# Reading side-chain replacements in an antibody Fv designed against a bacterial acetyltransferase

Target, a bacterial acetyltransferase: MISYKLGLEYINWSELFNLYEKVGLLRRFIENREFDKIQSAFQKSCKVVTAWDGEKLVGSCRMLSDSICYGAVFNVGVLPEYQKKSVGKGMMNLLLKGEENITIHLTSTFGNEDFYKKLGFKKHKTAYSKYPFESKYVED

Starting Fv, numbered sequentially along each chain (H: is heavy, L: is light, and target residues have no prefix): VH: EVQLQQSGAELVRAGSSVKMSCKASGYTFTGYAMNWVKQRPGQGLEWIGYIIPSYGTTKYNEKFKGKTTLTVDKSSSTAYMQLRSLTSEDSAVYFCAREILQDDIFMMDYWGQGTTLTVSS VL: DIQMTQTTSSLSASLGDRVTISCRASQDISNYLNWYQQKPDGTVSLLIYYASKLHSGVPSRFSGSGSGTDYSLTISNLEQEDIATYFCQQNKNGVLTFGGGTKLEIK

Folding the sequences together gives this model.
């Protein structure tokens, strides 16, 4: 049975870093061993949700928000062996709970667009992103 | 074992305020939202709202907005509910209940024993 | 708000009976429905979640069914400890509402 928790109090940071390494998110920070920066980013998030199989961390995601107008979802990751078991849906349901009155943005990785569409997200017609490096997720 | 221990019965005058408590044990208090529920005889159960202890964020049923304030003390694993401007309509049993998410639905899996509030004129 | 209606407020039955308690929502709630039991001493426990799933530790004589707007809780082989009031509760839209409750008594 998968359980979902709010907050940072239960996080073993090494386990969280291993999760994101396996999922392929936050790669630049992990490869440069900038784990303190990852921890700081989570500590600055207005909401963090983690997913657990017993005591094993199997998923994680976070939201930045002013809690008035806008929020942004980042780093939605589920261990490969737990994908397609509704873990991502459960994390997002808890993350979005009570956020019905703000505009929430995110970007999907390739191949995961339908997951977010089923959660009620729609494609943004005028979205723009500025990356501090070359990225396959933007066009000229 | 998960336990939610609520404060004792209150007898208070109309027009005053009251603050009741719900002390959690047997689980990590900050990991789960805490709901509050009102029960008047013959009226069944009414949801008041919830608080997320990790972040202090609240959501209220519109009927109770302005009447109630939900707070927590993370260091003591205790949730509080304050009711203000009391009337006889506020006489009821009040429950705290832990919320979990399982199989895409939220549910209240553990409830406190209830706090009886009697408002006198 | 989604209104939840339990039209039967009180029900009497004999030990060993099969009892069904009904709950109706004012609109489709897509099985986002839970059932709670309140014992005479005031103690509240979760019985059924997601319309039909049995909460851990709940006896198998309890079952839930229904869809859309119409839901039921069934107790087979009624026992003395089943004397309680039963409430349905919806959580479709994040604003929780309860039915008025059905008090079950043993003849």

All the structures and binding effects here are computed predictions, not measurements.

## Design 1: H:S54G + H:Y55L

Both replacements are in CDR-H2. H:S54 only grazes L6 and G7, while H:Y55 rests against G7, C46 and K47 and hydrogen-bonds to the V48 backbone.

The change seems to hurt predicted binding badly, so the starting Fv remains the working design. No reliable pose emerges. Leucine has neither the ring nor the hydroxyl of tyrosine, and glycine may loosen the loop, but their effects cannot be separated.

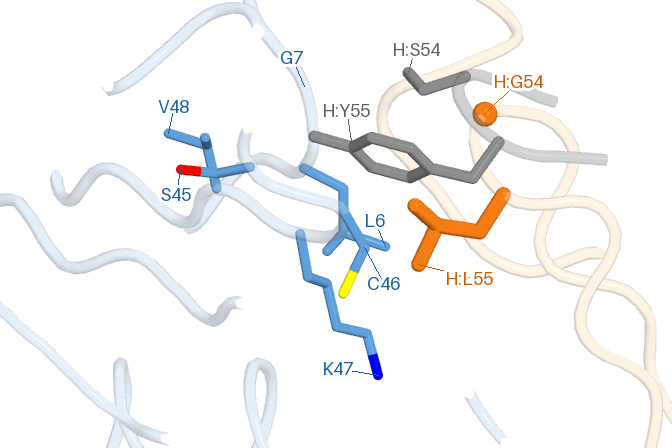
H:S54G + H:Y55L near L6, G7 and S45 to V48, with old side chains gray, new ones orange and target residues blue. Here and below, any dashes link polar atoms that lie close in one sampled model; some don't hold up in repeat predictions, and the text doesn't count them.

## Design 2: H:T28Q + H:L101S

In CDR-H1, H:T28 touches Y10 and hydrogen-bonds to it through its own backbone. In CDR-H3, H:L101 sits against Y4 and G90.

Benchmarked against the working design, this variant ranks higher for predicted binding, and both replacements are kept. H:Q28 hydrogen-bonds to K5 and lies against K5 and Y10, while H:S101 just brushes Y4 and L94. H:D104 gains contact with N93 but loses its salt bridge to K89. Glutamine's longer polar reach is a plausible benefit, though either replacement could be responsible.

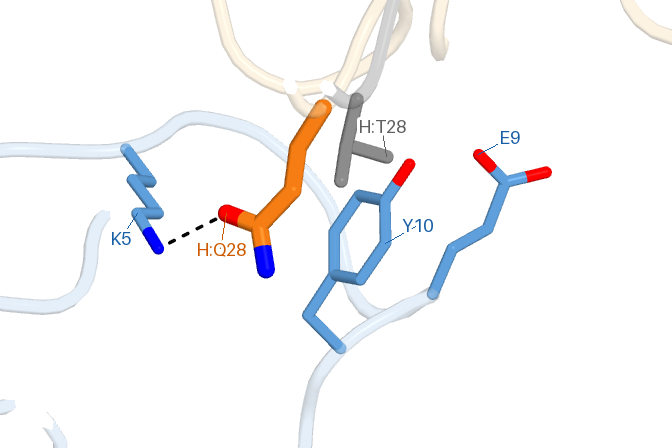
H:T28Q beside K5, E9 and Y10.

## Design 3: H:Y55G

This strips away the side chain that covers G7, C46 and K47 and bonds to the V48 backbone.

The variant should, by prediction, bind less tightly than the working design, and it is dropped. H:G55 makes no lasting contact and the pose moves. H:Y50 picks up G98 and H:Q28 picks up E9, but the H:Q28 bond to K5 is lost, as are the contacts of H:I52 with L6 and H:T30 with E9. The tyrosine probably helps hold the whole Fv in register.

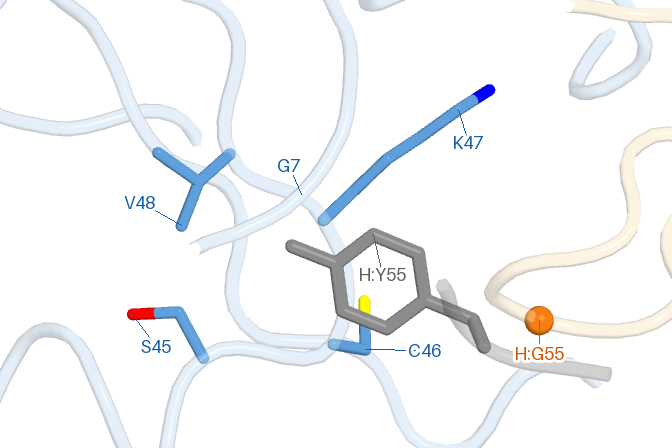
H:Y55G beside G7 and S45 to V48.

## Design 4: H:S101F

H:S101 makes only glancing contact with Y4 and L94.

H:S101F appears strongly detrimental to modelled binding, so serine stays. The complex cannot be placed with confidence. An aromatic ring might seem suited to these hydrophobic neighbours, but the space between the Y4 strand and the L94 helix may tolerate leucine or serine and still be too tight for a rigid ring.

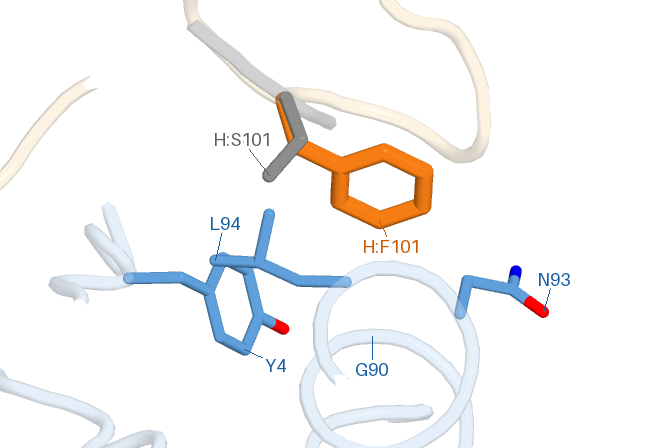
H:S101F among Y4, G90, N93 and L94.

## Design 5: H:I52W + H:D104S

H:I52, in CDR-H2, leans on L6. H:D104, in CDR-H3, meets the target helix at K89 and N93.

The pair seems to do heavy damage to predicted binding and is discarded. There is no trustworthy pose to inspect. Tryptophan could crowd L6, and serine removes a negative charge beside a lysine, so either could be at fault.

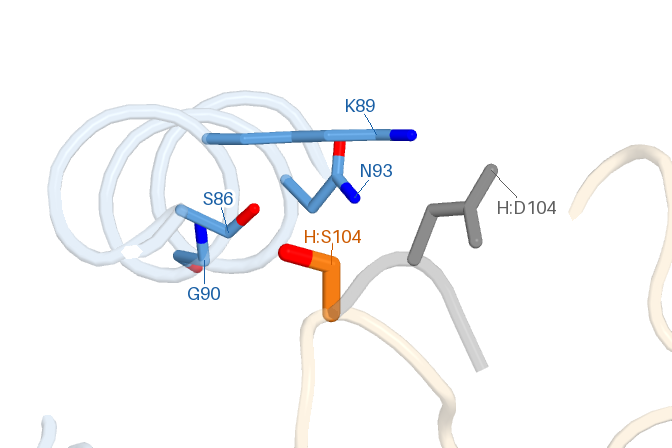
H:D104S near S86, K89, G90 and N93.

## Design 6: H:G31W + H:E99W

H:G31, in CDR-H1, forms a backbone-to-backbone hydrogen bond with L6. H:E99, in CDR-H3, forms a salt bridge with K97.

Compared with the working design, the variant ranks far lower for computed binding and is not kept. Its placement is unresolved. Glycine probably lets the two backbones approach closely, which tryptophan could obstruct, and the other tryptophan deprives K97 of a charge partner.

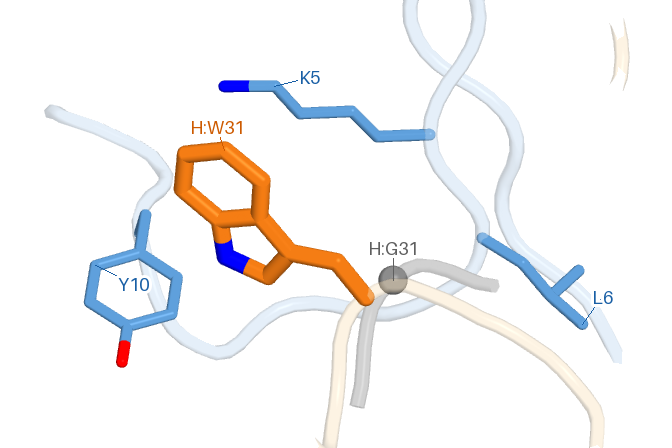
H:G31W beside K5, L6 and Y10.

## Design 7: H:Q28T + H:D103E

H:Q28 touches K5 and Y10 and hydrogen-bonds to K5. H:D103, in CDR-H3, bonds to N93 through its backbone.

This variant is expected to bind less tightly, so the working design stands. H:T28 contacts E9 and regains its backbone bond to Y10, but leaves K5. H:E103 now lies against M1 and pairs backbones with I2, while H:S101 pairs with Y4. The H:S54 bond to the L6 backbone and the H:D104 contact with N93 disappear. The new contacts at the target's N-terminus apparently fail to repay those losses.

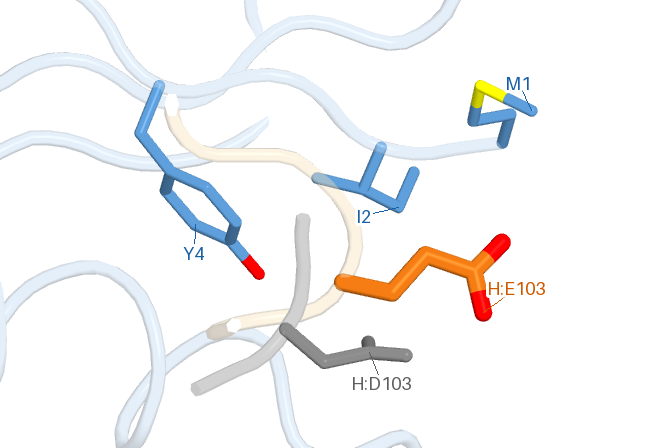
H:D103E near M1, I2 and Y4, with the old binder laid onto the new pose.

## Design 8: H:T30A

H:T30, in CDR-H1, touches E9 and hydrogen-bonds to it.

H:T30A appears beneficial to predicted binding and joins the working design. H:A30 nestles against E9 and Y10, and the backbones of both H:A30 and H:F29 now hydrogen-bond to Y10. The smaller side chain likely lets the loop settle closer. An exposed bond to glutamate competes with water, so giving it up may cost little.

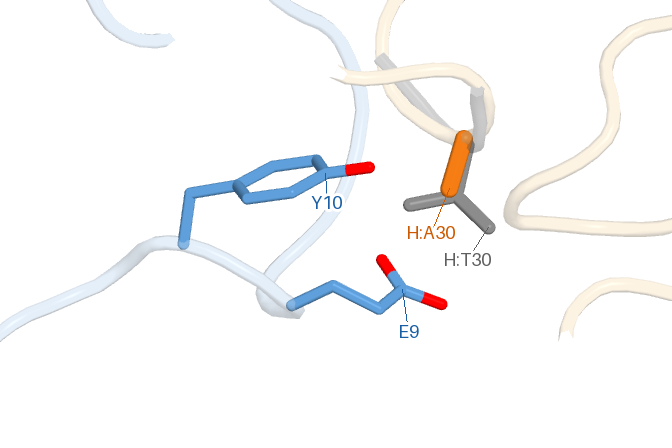
H:T30A beside E9 and Y10.

## Design 9: H:A30T + H:D103H

H:A30 contacts E9 and Y10 and makes a backbone bond to Y10. H:D103 makes one to N93.

The change seems to hurt in the prediction, and neither replacement is retained. H:T30 recovers its bond to E9, but the backbone bonds from H:29 and H:30 to Y10 vanish. H:H103 keeps the N93 bond. Because this mirrors design 8, threonine is the likelier cause, although histidine may contribute.

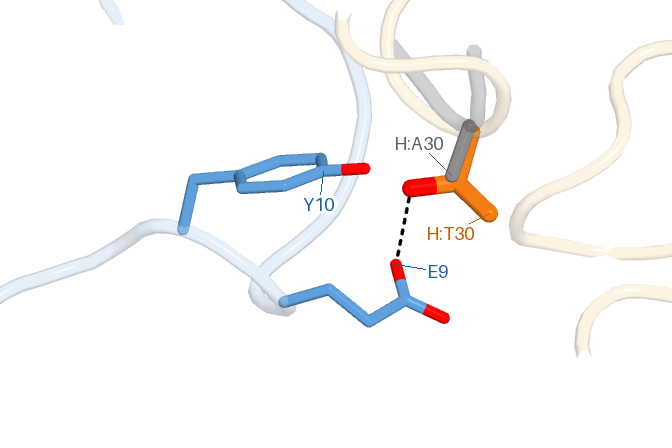
H:A30T beside E9 and Y10.

## Design 10: H:S54D + H:Y55F

H:S54 at this stage hydrogen-bonds to E9 and the L6 backbone. H:Y55 still covers G7, C46 and K47 and bonds to V48.

Set against the working design, the variant ranks much lower for predicted binding and is dropped. No dependable binding mode is found. Aspartate would put a negative charge beside E9, and phenylalanine lacks the hydroxyl for V48, so both are suspects.

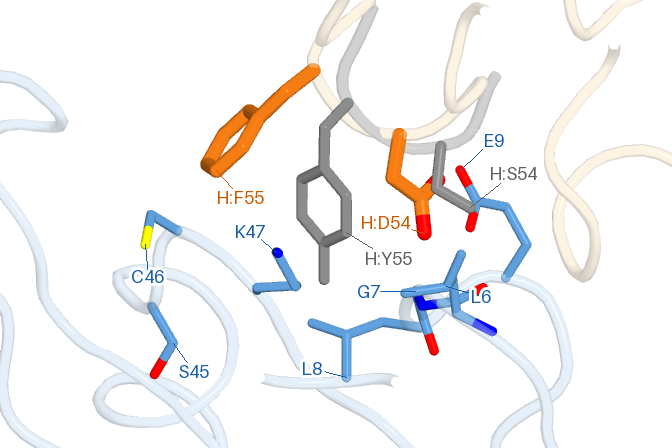
H:S54D + H:Y55F near L6 to E9 and S45 to K47, with the variant laid onto the earlier design's pose.

## Design 11: H:E99Q + H:F106Y

These CDR-H3 residues share K97: H:E99 pairs with its charge, while H:F106 lies across N93, L94 and K97.

The variant should bind far less tightly according to the prediction, and it is set aside. Its pose is too uncertain to read. Glutamine cannot form the salt bridge, and tyrosine may force a hydroxyl into a snug, partly nonpolar spot. Conservative replacements can still remove the chemistry a site depends on.

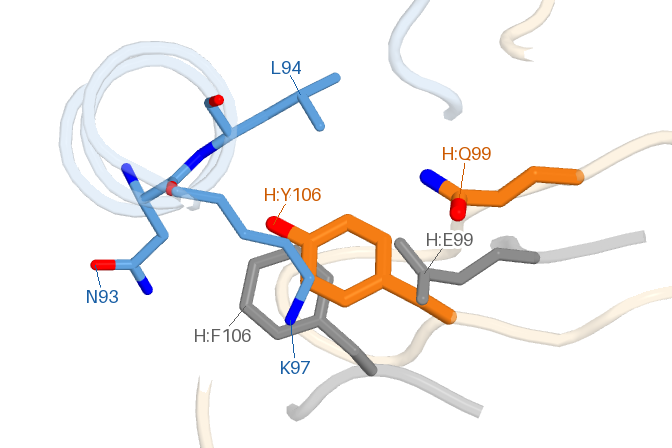
H:E99Q + H:F106Y near N93, L94 and K97.

## Design 12: H:Q102T + H:I105T

In CDR-H3, H:Q102 rests on M1, and H:I105 has no persistent contact with the target.

The pair appears beneficial to computed binding, and both are carried forward. H:T102 only skims Y4 and G90, and H:T105 stays off the target. H:D103 gains contact with S86, while H:D104 leaves N93. The replaced residues' own contacts do not explain the gain, which may come from a change in loop shape.

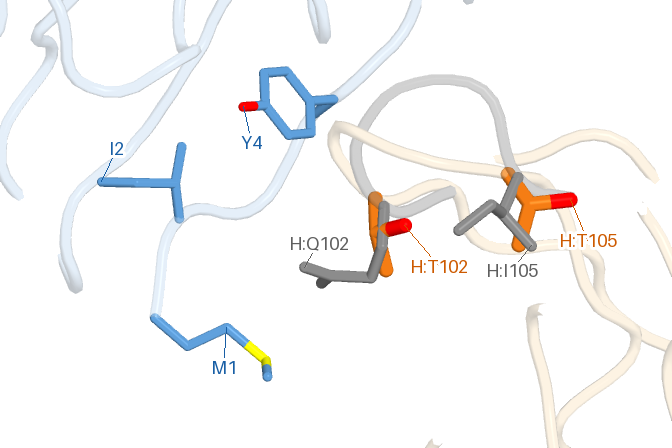
H:Q102T + H:I105T with M1, I2 and Y4.

## Design 13: H:A30G + H:Y55F

H:A30 sits against E9 and Y10 with a backbone bond to Y10. H:Y55 supplies its ring contacts and the V48 bond.

The change seems to hurt predicted binding severely and is not adopted. H:G30 hardly reaches L6 and E9, H:F29 loses its Y10 bond, and framework residue H:K74 loses a salt bridge to E9. H:F55 lies along L6, G7 and C46 to V48, but without the hydrogen bond. Alanine's methyl may steady CDR-H1, though the missing hydroxyl could matter just as much.

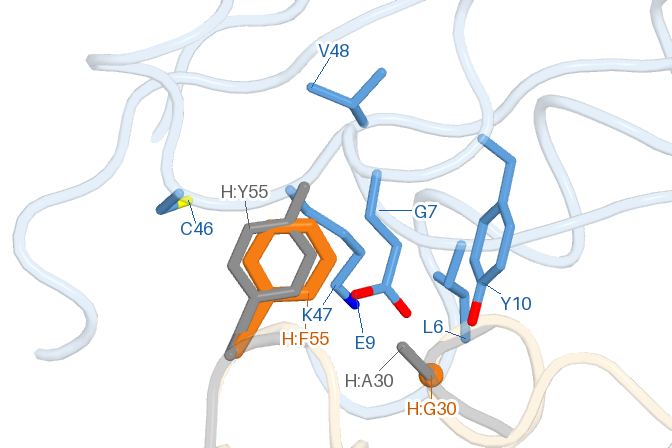
H:A30G + H:Y55F near L6, G7, E9, Y10 and C46 to V48.

## Design 14: H:T102V

H:T102 lightly touches Y4 and G90. Valine has nearly the same shape, with a methyl in place of the hydroxyl.

Relative to the working design, the variant ranks far lower for modelled binding, so threonine stays. H:V102 contacts M1, as glutamine did. H:D103 loses S86 and N93, while H:D104 picks up K89 and N93 and H:S101 settles against Y4. The hydroxyl may support a favorable loop conformation, but these exchanges do not account for so large a drop.

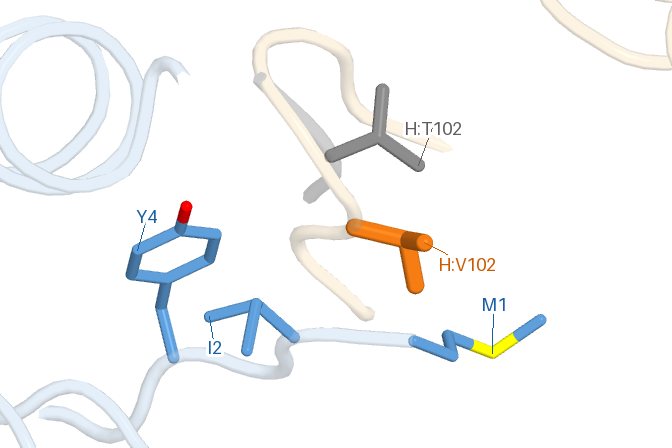
H:T102V near M1, I2 and Y4.

## Design 15: H:F29Y + H:Y55F

H:F29, in CDR-H1, bonds to Y10 through its backbone. H:Y55 lies over G7, C46 and K47 and bonds to V48.

This variant is predicted to bind much less tightly and is also dropped. H:Y29 has no stable target contact, and H:F55 again covers its patch without the V48 bond. This CDR-H1 phenylalanine usually points into the antibody core, so an added hydroxyl could distort the loop. The two effects cannot be told apart.

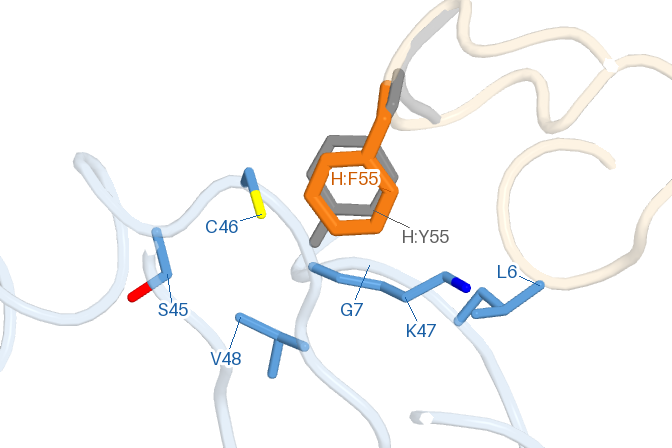
H:Y55F beside L6, G7 and S45 to V48.

## What this target wants from a binder

The best overall is design 12, which carries H:T28Q + H:T30A + H:L101S + H:Q102T + H:I105T. It has a confidently modelled interface and ranks far above the starting Fv for predicted binding.

Final sequence: VH: EVQLQQSGAELVRAGSSVKMSCKASGYQFAGYAMNWVKQRPGQGLEWIGYIIPSYGTTKYNEKFKGKTTLTVDKSSSTAYMQLRSLTSEDSAVYFCAREISTDDTFMMDYWGQGTTLTVSS VL: DIQMTQTTSSLSASLGDRVTISCRASQDISNYLNWYQQKPDGTVSLLIYYASKLHSGVPSRFSGSGSGTDYSLTISNLEQEDIATYFCQQNKNGVLTFGGGTKLEIK

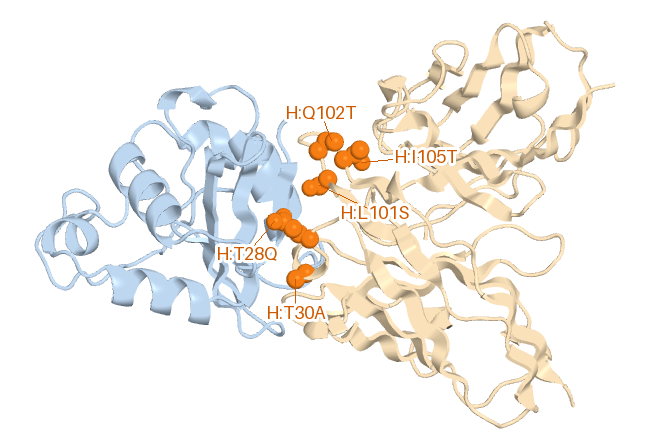
The whole final complex, with the target pale blue, the binder pale orange and side chains that differ from the start as orange spheres.

The heavy chain carries the modelled interface. Along K5 to Y10, the predictions favor a close backbone approach, with alanine at H:30 and with H:F29 and H:G31 left intact. H:Q28 reaches K5, H:I52 and H:S54 meet L6, and H:K74 pairs with E9.

At G7 and C46 to V48, they favor tyrosine at H:55, offering both a ring and a hydrogen-bond donor. Every variant lacking it ranks lower, although only glycine is tested alone.

On the helix and the loop after it, the favored design has complementary charges: H:D104 with K89, H:E99 with K97 and H:K59 with E100. H:F106 and H:Y50 flank K97, and H:D103 bonds to S86 and N93. Small polar residues suit H:101 and H:102.

The clearest things to avoid are phenylalanine at H:101, valine at H:102, threonine at H:30 and glycine at H:55. On the weaker evidence of paired replacements, the predictions also disfavor tryptophan at H:31 or H:52, an acid at H:54, added hydroxyls at H:29 or H:106, and removing the charge at H:99 or H:104.